The target is the DRBM domain of Ribonuclease 3 from Bordetella pertussis.

Target sequence: DAKTLLQEFLQGRKLALPQYTVVATHGAAHSQQFEVECAIPALEIKIVAPGASRRAAEQSAAKVALEAAQA

Starting nanobody, numbered sequentially along the chain: EVQLVESGGGLVQPGGSLRLSCAASGRISRNNPMAWYRQAPGKGRELVAGILGGSYTSYADSVKGRFTISRDNAKNTLYLQMNSLRPEDTAVYYCAAQKKVDLRFGLVLEEDVDYWGQGTLVTVSS

Structure prediction before any mutation:
Amino acid sequence: DAKTLLQEFLQGRKLALPQYTVVATHGAAHSQQFEVECAIPALEIKIVAPGASRRAAEQSAAKVALEAAQA
Amino acid sequence: EVQLVESGGGLVQPGGSLRLSCAASGRISRNNPMAWYRQAPGKGRELVAGILGGSYTSYADSVKGRFTISRDNAKNTLYLQMNSLRPEDTAVYYCAAQKKVDLRFGLVLEEDVDYWGQGTLVTVSS
């Protein structure tokens, strides 16, 4: 999954692991939408992405962050 | 230090196609999020499509399936292929870029844009 791939990428470069933070939660209890920031300070990358769960939002943010890091 | 120059706008009939180009000068790379915005007469500027790296893209619902954003990092050029054009697509189209990878909701937000082009006019009319 994207979080694991991003972690492996950063570990291979001896950089600090990503920091994940829930920055917002929206909606009713049965249809919550989470927003999670994935930050990689050493590369100056910050991605906020939504998801139906905290884990889904983290995966979405990590996917975009990994693409930015590999560029 | 970064300049963005759009080209490819013009007059086209409904159902037609246009390809917009945005040539970037200065220090721009695949790590700089880029986007196309547009502003129709009497309306606010709206996000049309965004891109980060070679493959992360996003589109406004109104253009999904009709428009394709892409970039050629070797030529430092952003493109927007616009197909099946409609009168409501008439607008000035702007190229936009950010200095840093800071994408909220996966989008190049207008308030986070660091560099704007001058715009290119697209008119869709009979």

All structures and binding effects here are computed predictions, not measurements.

Round 1: What does Gly54Asp + Phe105Asp do to the nanobody? Gly54, in the CDR2 loop, has no steady target contact. Phe105, in CDR3, rests against target Glu35 and shares a backbone hydrogen bond with target Val48.

Result: Predicted affinity decreases, so the starting design remains the reference, the best design so far. The variant cannot be placed reliably on the target. One possible reason is that Asp105 puts a negative charge near target Glu35.

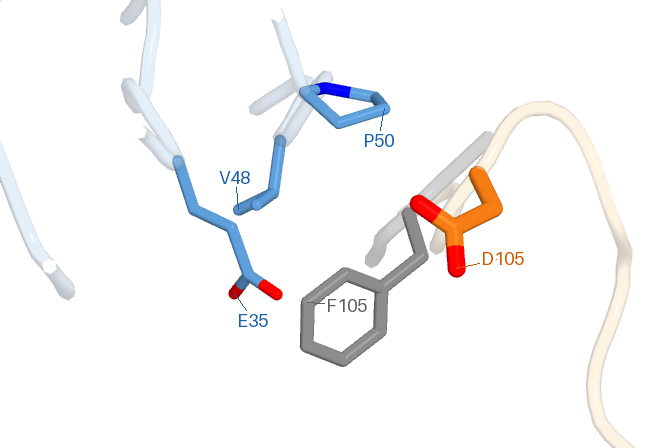
Phe105Asp, with the old side chain in gray, the new one in orange, and target Glu35, Val48 and Pro50 in blue. Here and below, any dashes link polar atoms that lie close in one sampled model; the text follows the consensus of the predictions, so the two can differ.

Round 2: How does Leu103Thr + Arg104Tyr fare in CDR3? Leu103 lies against target Ile47 and forms backbone hydrogen bonds with target Lys46 and Val48. Arg104 touches that same valine.

Result: The pair is predicted to be deleterious, and its binding geometry is uncertain. Small, polar threonine may cover target Ile47 less well than leucine, though either replacement could be responsible.

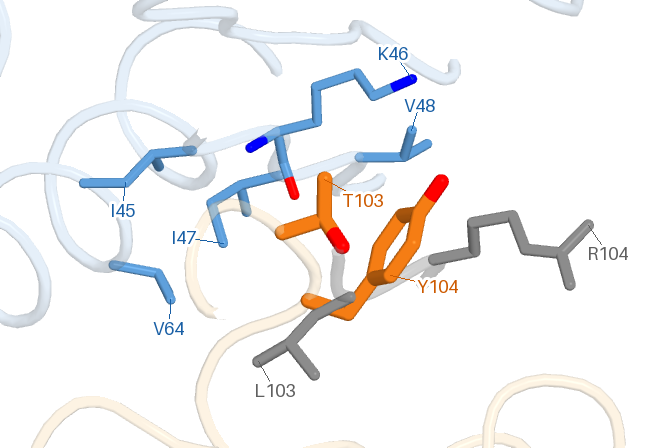
Leu103Thr + Arg104Tyr laid onto the reference pose, near target Lys46, Ile47 and Val48.

Round 3: What about Leu52Tyr + Arg104Trp? Leu52, in CDR2, meets Ala68 on a target helix, while Arg104 meets Val48 on a target strand.

Result: Predicted affinity decreases. No dependable pose emerges, so crowding by the aromatic rings is only a guess.

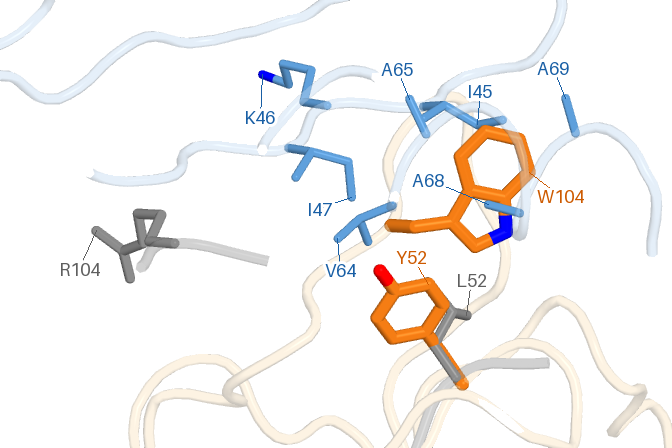
Leu52Tyr + Arg104Trp overlaid on the reference pose, with target Lys46, Ile47, Val64 and Ala68.

Round 4: What happens with Arg30Asn + Arg104Gly? Arg30, in CDR1, contacts target Ala71, and Arg104 contacts target Val48.

Result: This combination is predicted to be deleterious, with no clear placement on the target. Glycine may loosen CDR3, but its effect cannot be separated from that of Asn30.

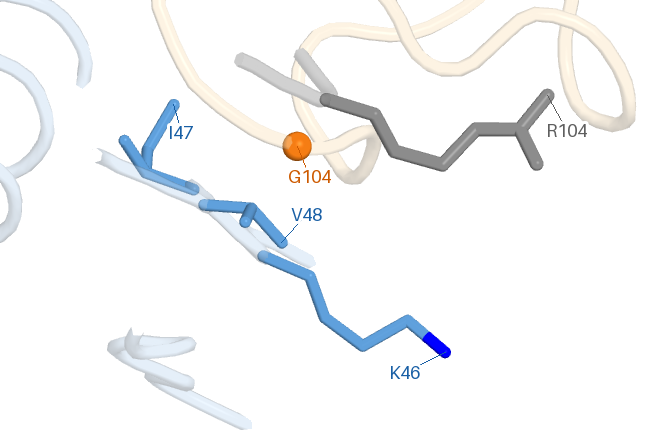
Arg104Gly beside target Lys46, Ile47 and Val48.

Round 5: How does the design respond to Ser55Arg + Phe105Gly? Ser55, in CDR2, hydrogen-bonds to target Glu67, and Phe105 engages target Glu35 and Val48.

Result: Predicted affinity decreases, and the new contacts are unresolved. Arginine could in principle pair with the glutamate, but losing the phenyl ring may cost more.

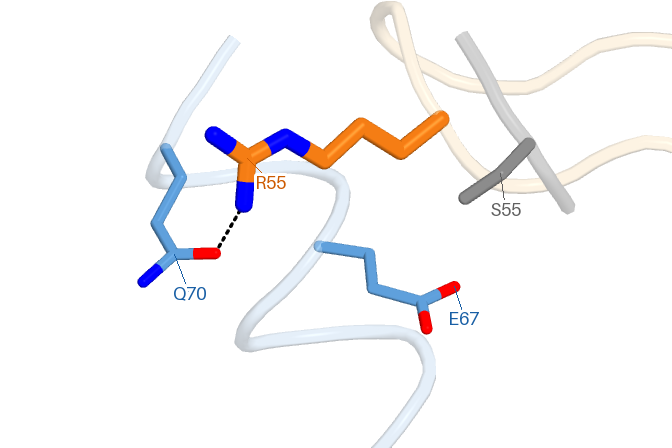
Ser55Arg with target Glu67 and Gln70.

Round 6: What does Phe105Met do alone? It exchanges the ring beside target Glu35 for a flexible hydrophobic chain.

Result: The replacement is predicted to be deleterious and leaves the pose uncertain. Methionine can make the same backbone bond, so the ring's flat, rigid shape probably matters beyond simple hydrophobicity.

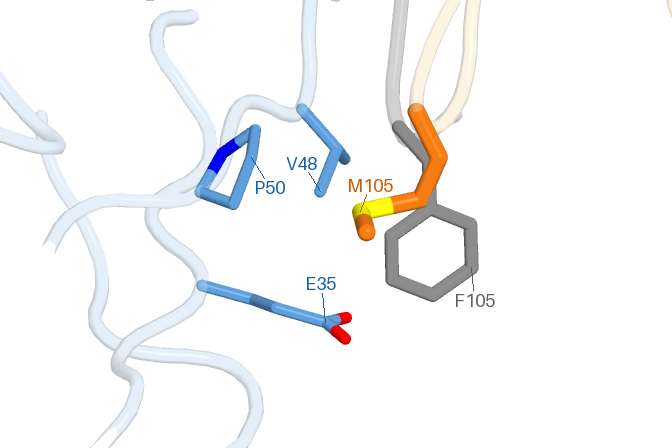
Phe105Met near target Glu35, Val48 and Pro50.

Round 7: What follows from Asp102Gln + Leu103Val? In CDR3, Asp102 sits against target Lys46, and Leu103 covers target Ile47 while bonding to the strand's backbone.

Result: Predicted affinity decreases, without a trustworthy pose. Glutamine removes a negative charge beside a lysine, and valine shortens the reach toward the isoleucine. Either might account for the loss.

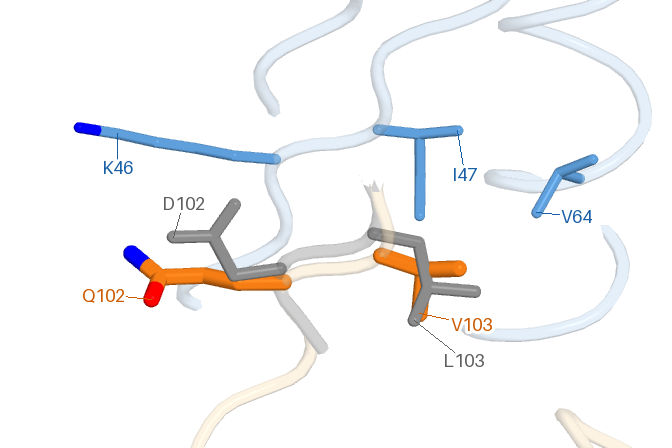
Asp102Gln + Leu103Val with target Lys46, Ile47 and Val64.

Round 8: How does Asp102Thr + Phe105Thr compare? The aspartate touches target Lys46, and the phenylalanine contacts target Glu35 and Val48.

Result: The two threonines together are predicted to be deleterious. Their contacts cannot be read reliably, but the outcome fits a preference for the ring at binder position 105.

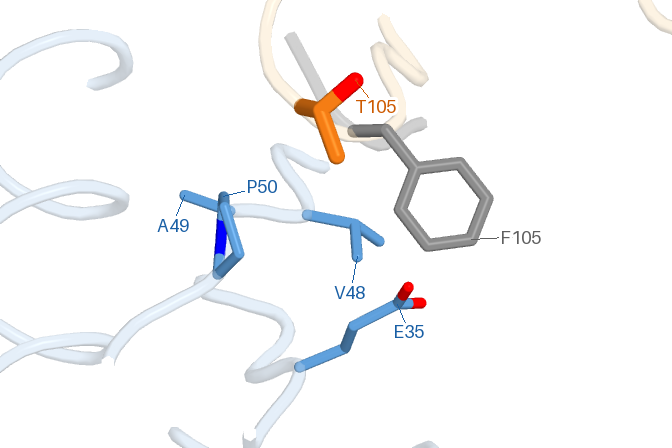
Phe105Thr beside target Glu35, Val48, Ala49 and Pro50.

Round 9: What is the effect of Asn31Ser? This CDR1 asparagine leans on target Ala71.

Result: Predicted affinity increases, and the variant becomes the reference. Ser31 only grazes target Ala71. Elsewhere, binder Val101 gains a backbone hydrogen bond with target Glu44 and Phe105 settles against target Val48, while Ser55 loses its bond to target Glu67. The smaller side chain may let CDR3 sit more snugly along the strand.

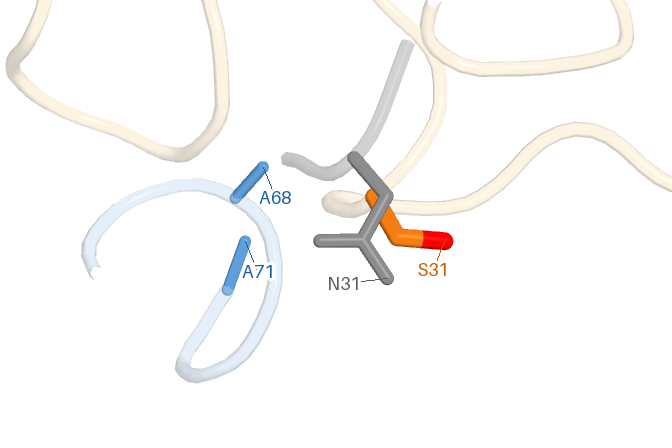
Asn31Ser near target Ala68 and Ala71.

Round 10: What comes of Ser31Arg + Arg104His? Ser31 has only a glancing contact with target Ala71, and Arg104 rests on target Val48.

Result: The pair is predicted to be beneficial and is carried forward. Arg31 makes fuller contact with target Ala71, while His104 keeps the contact with target Val48. Arginine's longer reach may help, although neither replacement is tested alone.

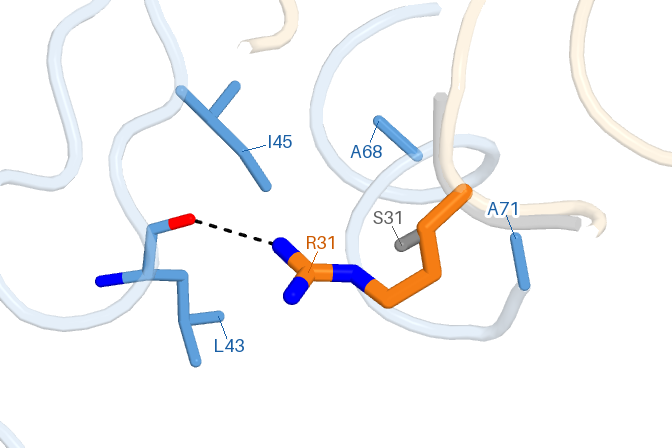
Ser31Arg with target Leu43, Ile45, Ala68 and Ala71.

Round 11: How does Arg31Tyr + Lys100His fare? Arg31 touches target Ala71, and Lys100, in CDR3, lies against target Glu44 and forms a salt bridge with it.

Result: Predicted affinity decreases sharply, and no reliable pose is found. Histidine, being shorter and mostly uncharged, would probably give up the salt bridge, while a rigid tyrosine may fit poorly where arginine can bend.

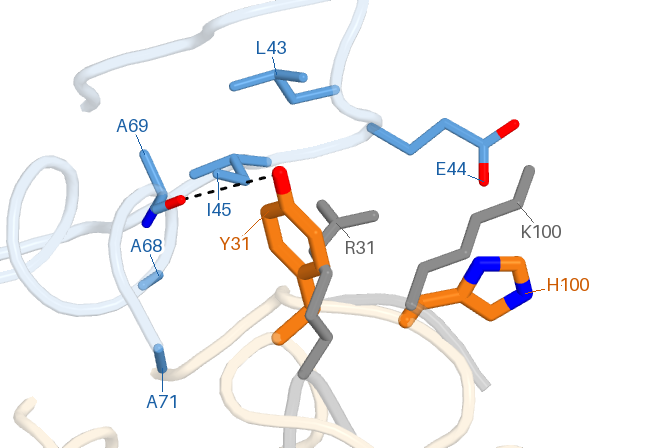
Arg31Tyr + Lys100His near target Leu43, Glu44, Ala68 and Ala71.

Round 12: What about Leu52Val + Leu103Met? These leucines contact target Ala68 and Ile47, respectively.

Result: The combination is predicted to be deleterious. Both positions keep their partners, and Ser55 regains its bond to target Glu67. However, Arg31 moves from target Ala71 to Ala68, Lys100 loses its packing against target Glu44, and Val101 leaves target Ala68. A shift in how the loops sit may explain the cost.

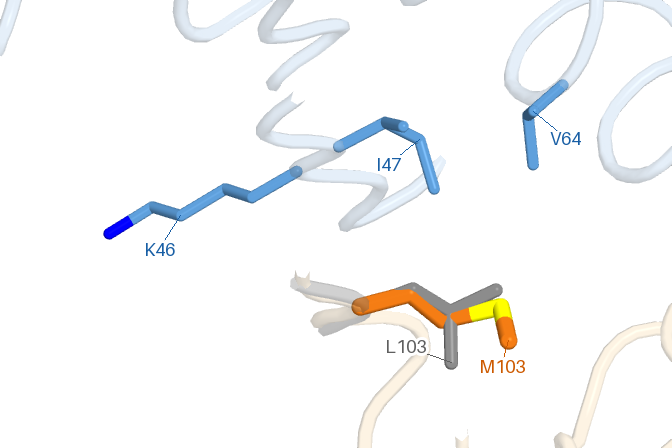
Leu103Met beside target Lys46, Ile47 and Val64.

Round 13: What happens with Arg30Thr + Gly54Arg? Arg30 lies against target Ala71, whereas Gly54 has no consistent partner.

Result: Predicted affinity increases, making this the new reference. Thr30 just brushes target Ala71 and Arg54 finds no lasting contact, so the contacts do not explain the gain.

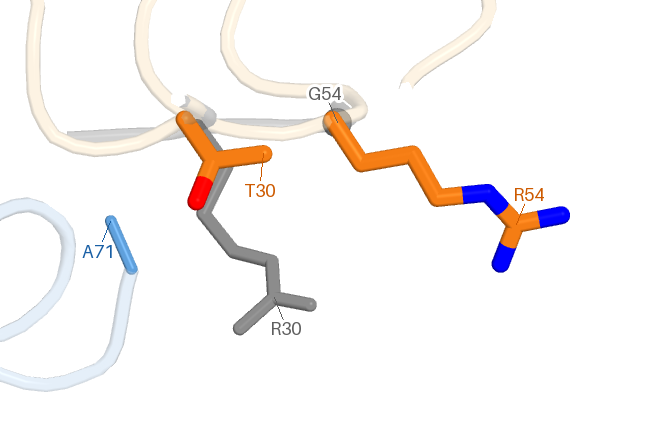
Arg30Thr + Gly54Arg with target Ala71.

Round 14: What does Thr30Arg + Leu52Val do? Thr30 skims target Ala71, and Leu52 now touches target Glu67 and Ala68.

Result: This pair is predicted to be deleterious. Arg30 returns to target Ala71, Val52 keeps only target Ala68, Arg31 also reaches that alanine, and Ser55 bonds to target Glu67. Meanwhile, target Glu44 loses its packing and salt bridge with binder Lys100 and its backbone bond with binder Val101. Those losses may outweigh the gains.

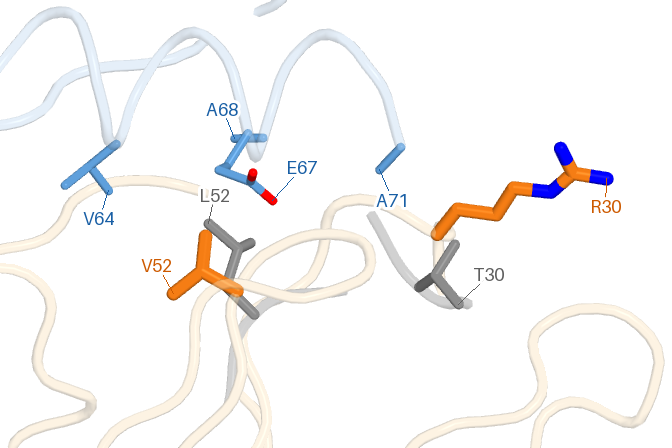
Thr30Arg + Leu52Val near target Val64, Glu67, Ala68 and Ala71.

Round 15: How does Leu52Val + His104Arg compare? Leu52 contacts target Glu67 and Ala68, and His104 contacts target Val48.

Result: Predicted affinity increases, and both replacements enter the reference. Val52 nestles against target Val64 and Ala68, and Arg104 stays on target Val48. As in round 14, Ser55 bonds to target Glu67 and the contacts with target Glu44 go. This time, though, Arg31 hydrogen-bonds to the backbone of target Leu43, which may help compensate. Valine appears in both better and worse variants, so it cannot take the credit alone.

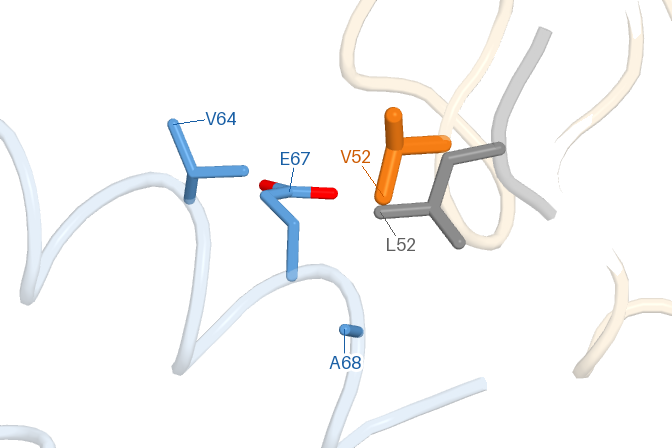
Leu52Val with target Val64, Glu67 and Ala68.

Round 16: What follows from Asp102Thr + Phe105Gly? Asp102 touches target Lys46. Phe105 now spreads across target Glu35, Val48, Ala49 and Pro50, with a backbone bond to the valine.

Result: The pair is predicted to be strongly deleterious. Thr102 hardly reaches target Lys46, and Gly105 loses the backbone bond, keeping only faint contact with target Val48 and Pro50. Arg31 trades its bond to target Leu43 for one to the backbone of target Ala69, and touches target Ala68. Reduced packing along the strand is the likely cause.

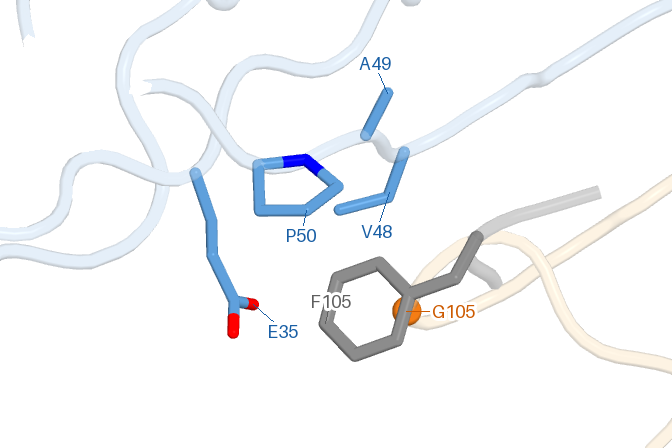
Phe105Gly beside target Glu35, Val48, Ala49 and Pro50.

Round 17: What is the effect of Val101Arg? This CDR3 valine sits on target Ile45 and shares a backbone hydrogen bond with target Lys46.

Result: Predicted affinity decreases greatly. Arg101 contacts target Ile45 and Ala68 and bonds to the backbones of target Leu43 and Ala68, while Asp102 bonds to that of target Lys46. But position 101 loses its own backbone pairing, Arg31 loses target Leu43, and Thr30 loses target Ala71. A long, charged side chain seems to disrupt a site suited to compact valine, despite the new bonds.

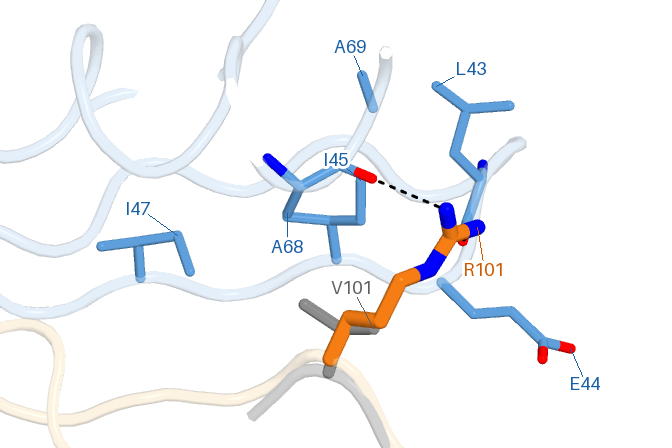
Val101Arg among target Leu43, Ile45, Ile47 and Ala68.

Round 18: What comes of Gly53Arg + Tyr56Val in CDR2? Gly53 lightly touches target Glu67 and Ala71, and Tyr56 lies across target Val64 and Glu67.

Result: The combination is predicted to be highly deleterious, with no dependable pose. Arginine may strain the loop where glycine fits, or valine may cover too little of the helix.

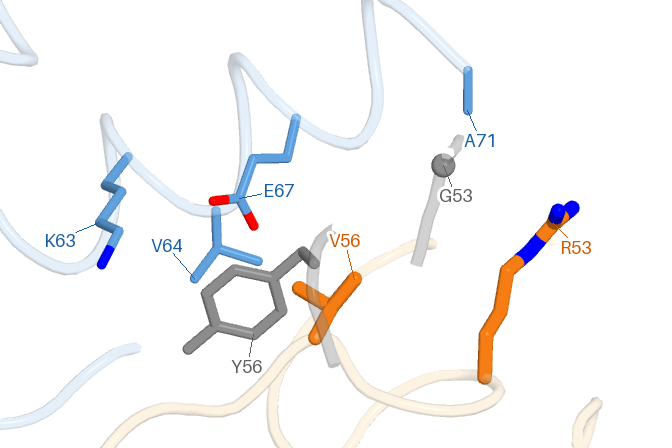
Gly53Arg + Tyr56Val near target Lys63, Val64, Glu67 and Ala71.

The best design overall is the reference from round 15. It differs from the start by Arg30Thr + Asn31Arg + Leu52Val + Gly54Arg, with far higher predicted affinity and a confidently modelled interface.

Final sequence: EVQLVESGGGLVQPGGSLRLSCAASGRISTRNPMAWYRQAPGKGRELVAGIVGRSYTSYADSVKGRFTISRDNAKNTLYLQMNSLRPEDTAVYYCAAQKKVDLRFGLVLEEDVDYWGQGTLVTVSS

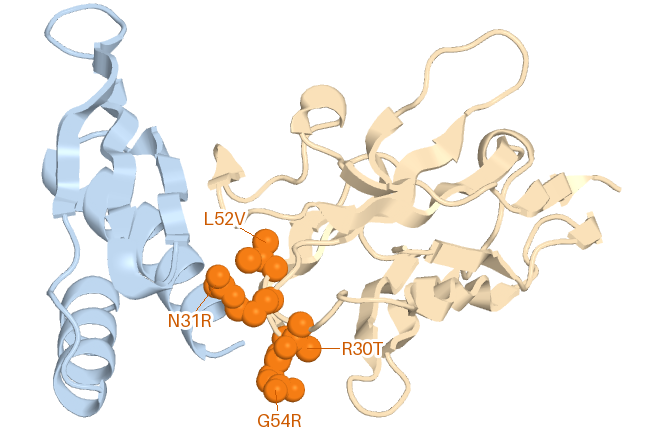
The final complex, with the target in pale blue, the binder in pale orange and side chains that differ from the start as orange spheres.

The predictions favor a binder whose CDR3 pairs, backbone to backbone, with the target strand at Lys46 and Val48. That stretch does best with compact, hydrophobic Val101 on target Ile45, Asp102 beside target Lys46, Leu103 on target Ile47, and aromatic Phe105 across target Glu35 and Val48 to Pro50. The evidence is clearest for binder positions 101 and 105, which are each tested alone. Position 104 accommodates arginine or histidine.

Against the target helix, the favored CDR2 offers an aliphatic residue at 52, a hydrogen-bonding serine at 55 and an aromatic ring at 56. In CDR1, the best combination has small Thr30 and flexible Arg31, which reaches the backbone of target Leu43. The salt bridge to target Glu44 appears dispensable.

The predictions argue against arginine at binder position 101 and against removing the ring at 105. More tentatively, since the evidence comes from paired replacements, they also disfavor tyrosine at binder positions 31 or 52 and the tested replacements of binder Gly53, Tyr56, Asp102 and Leu103.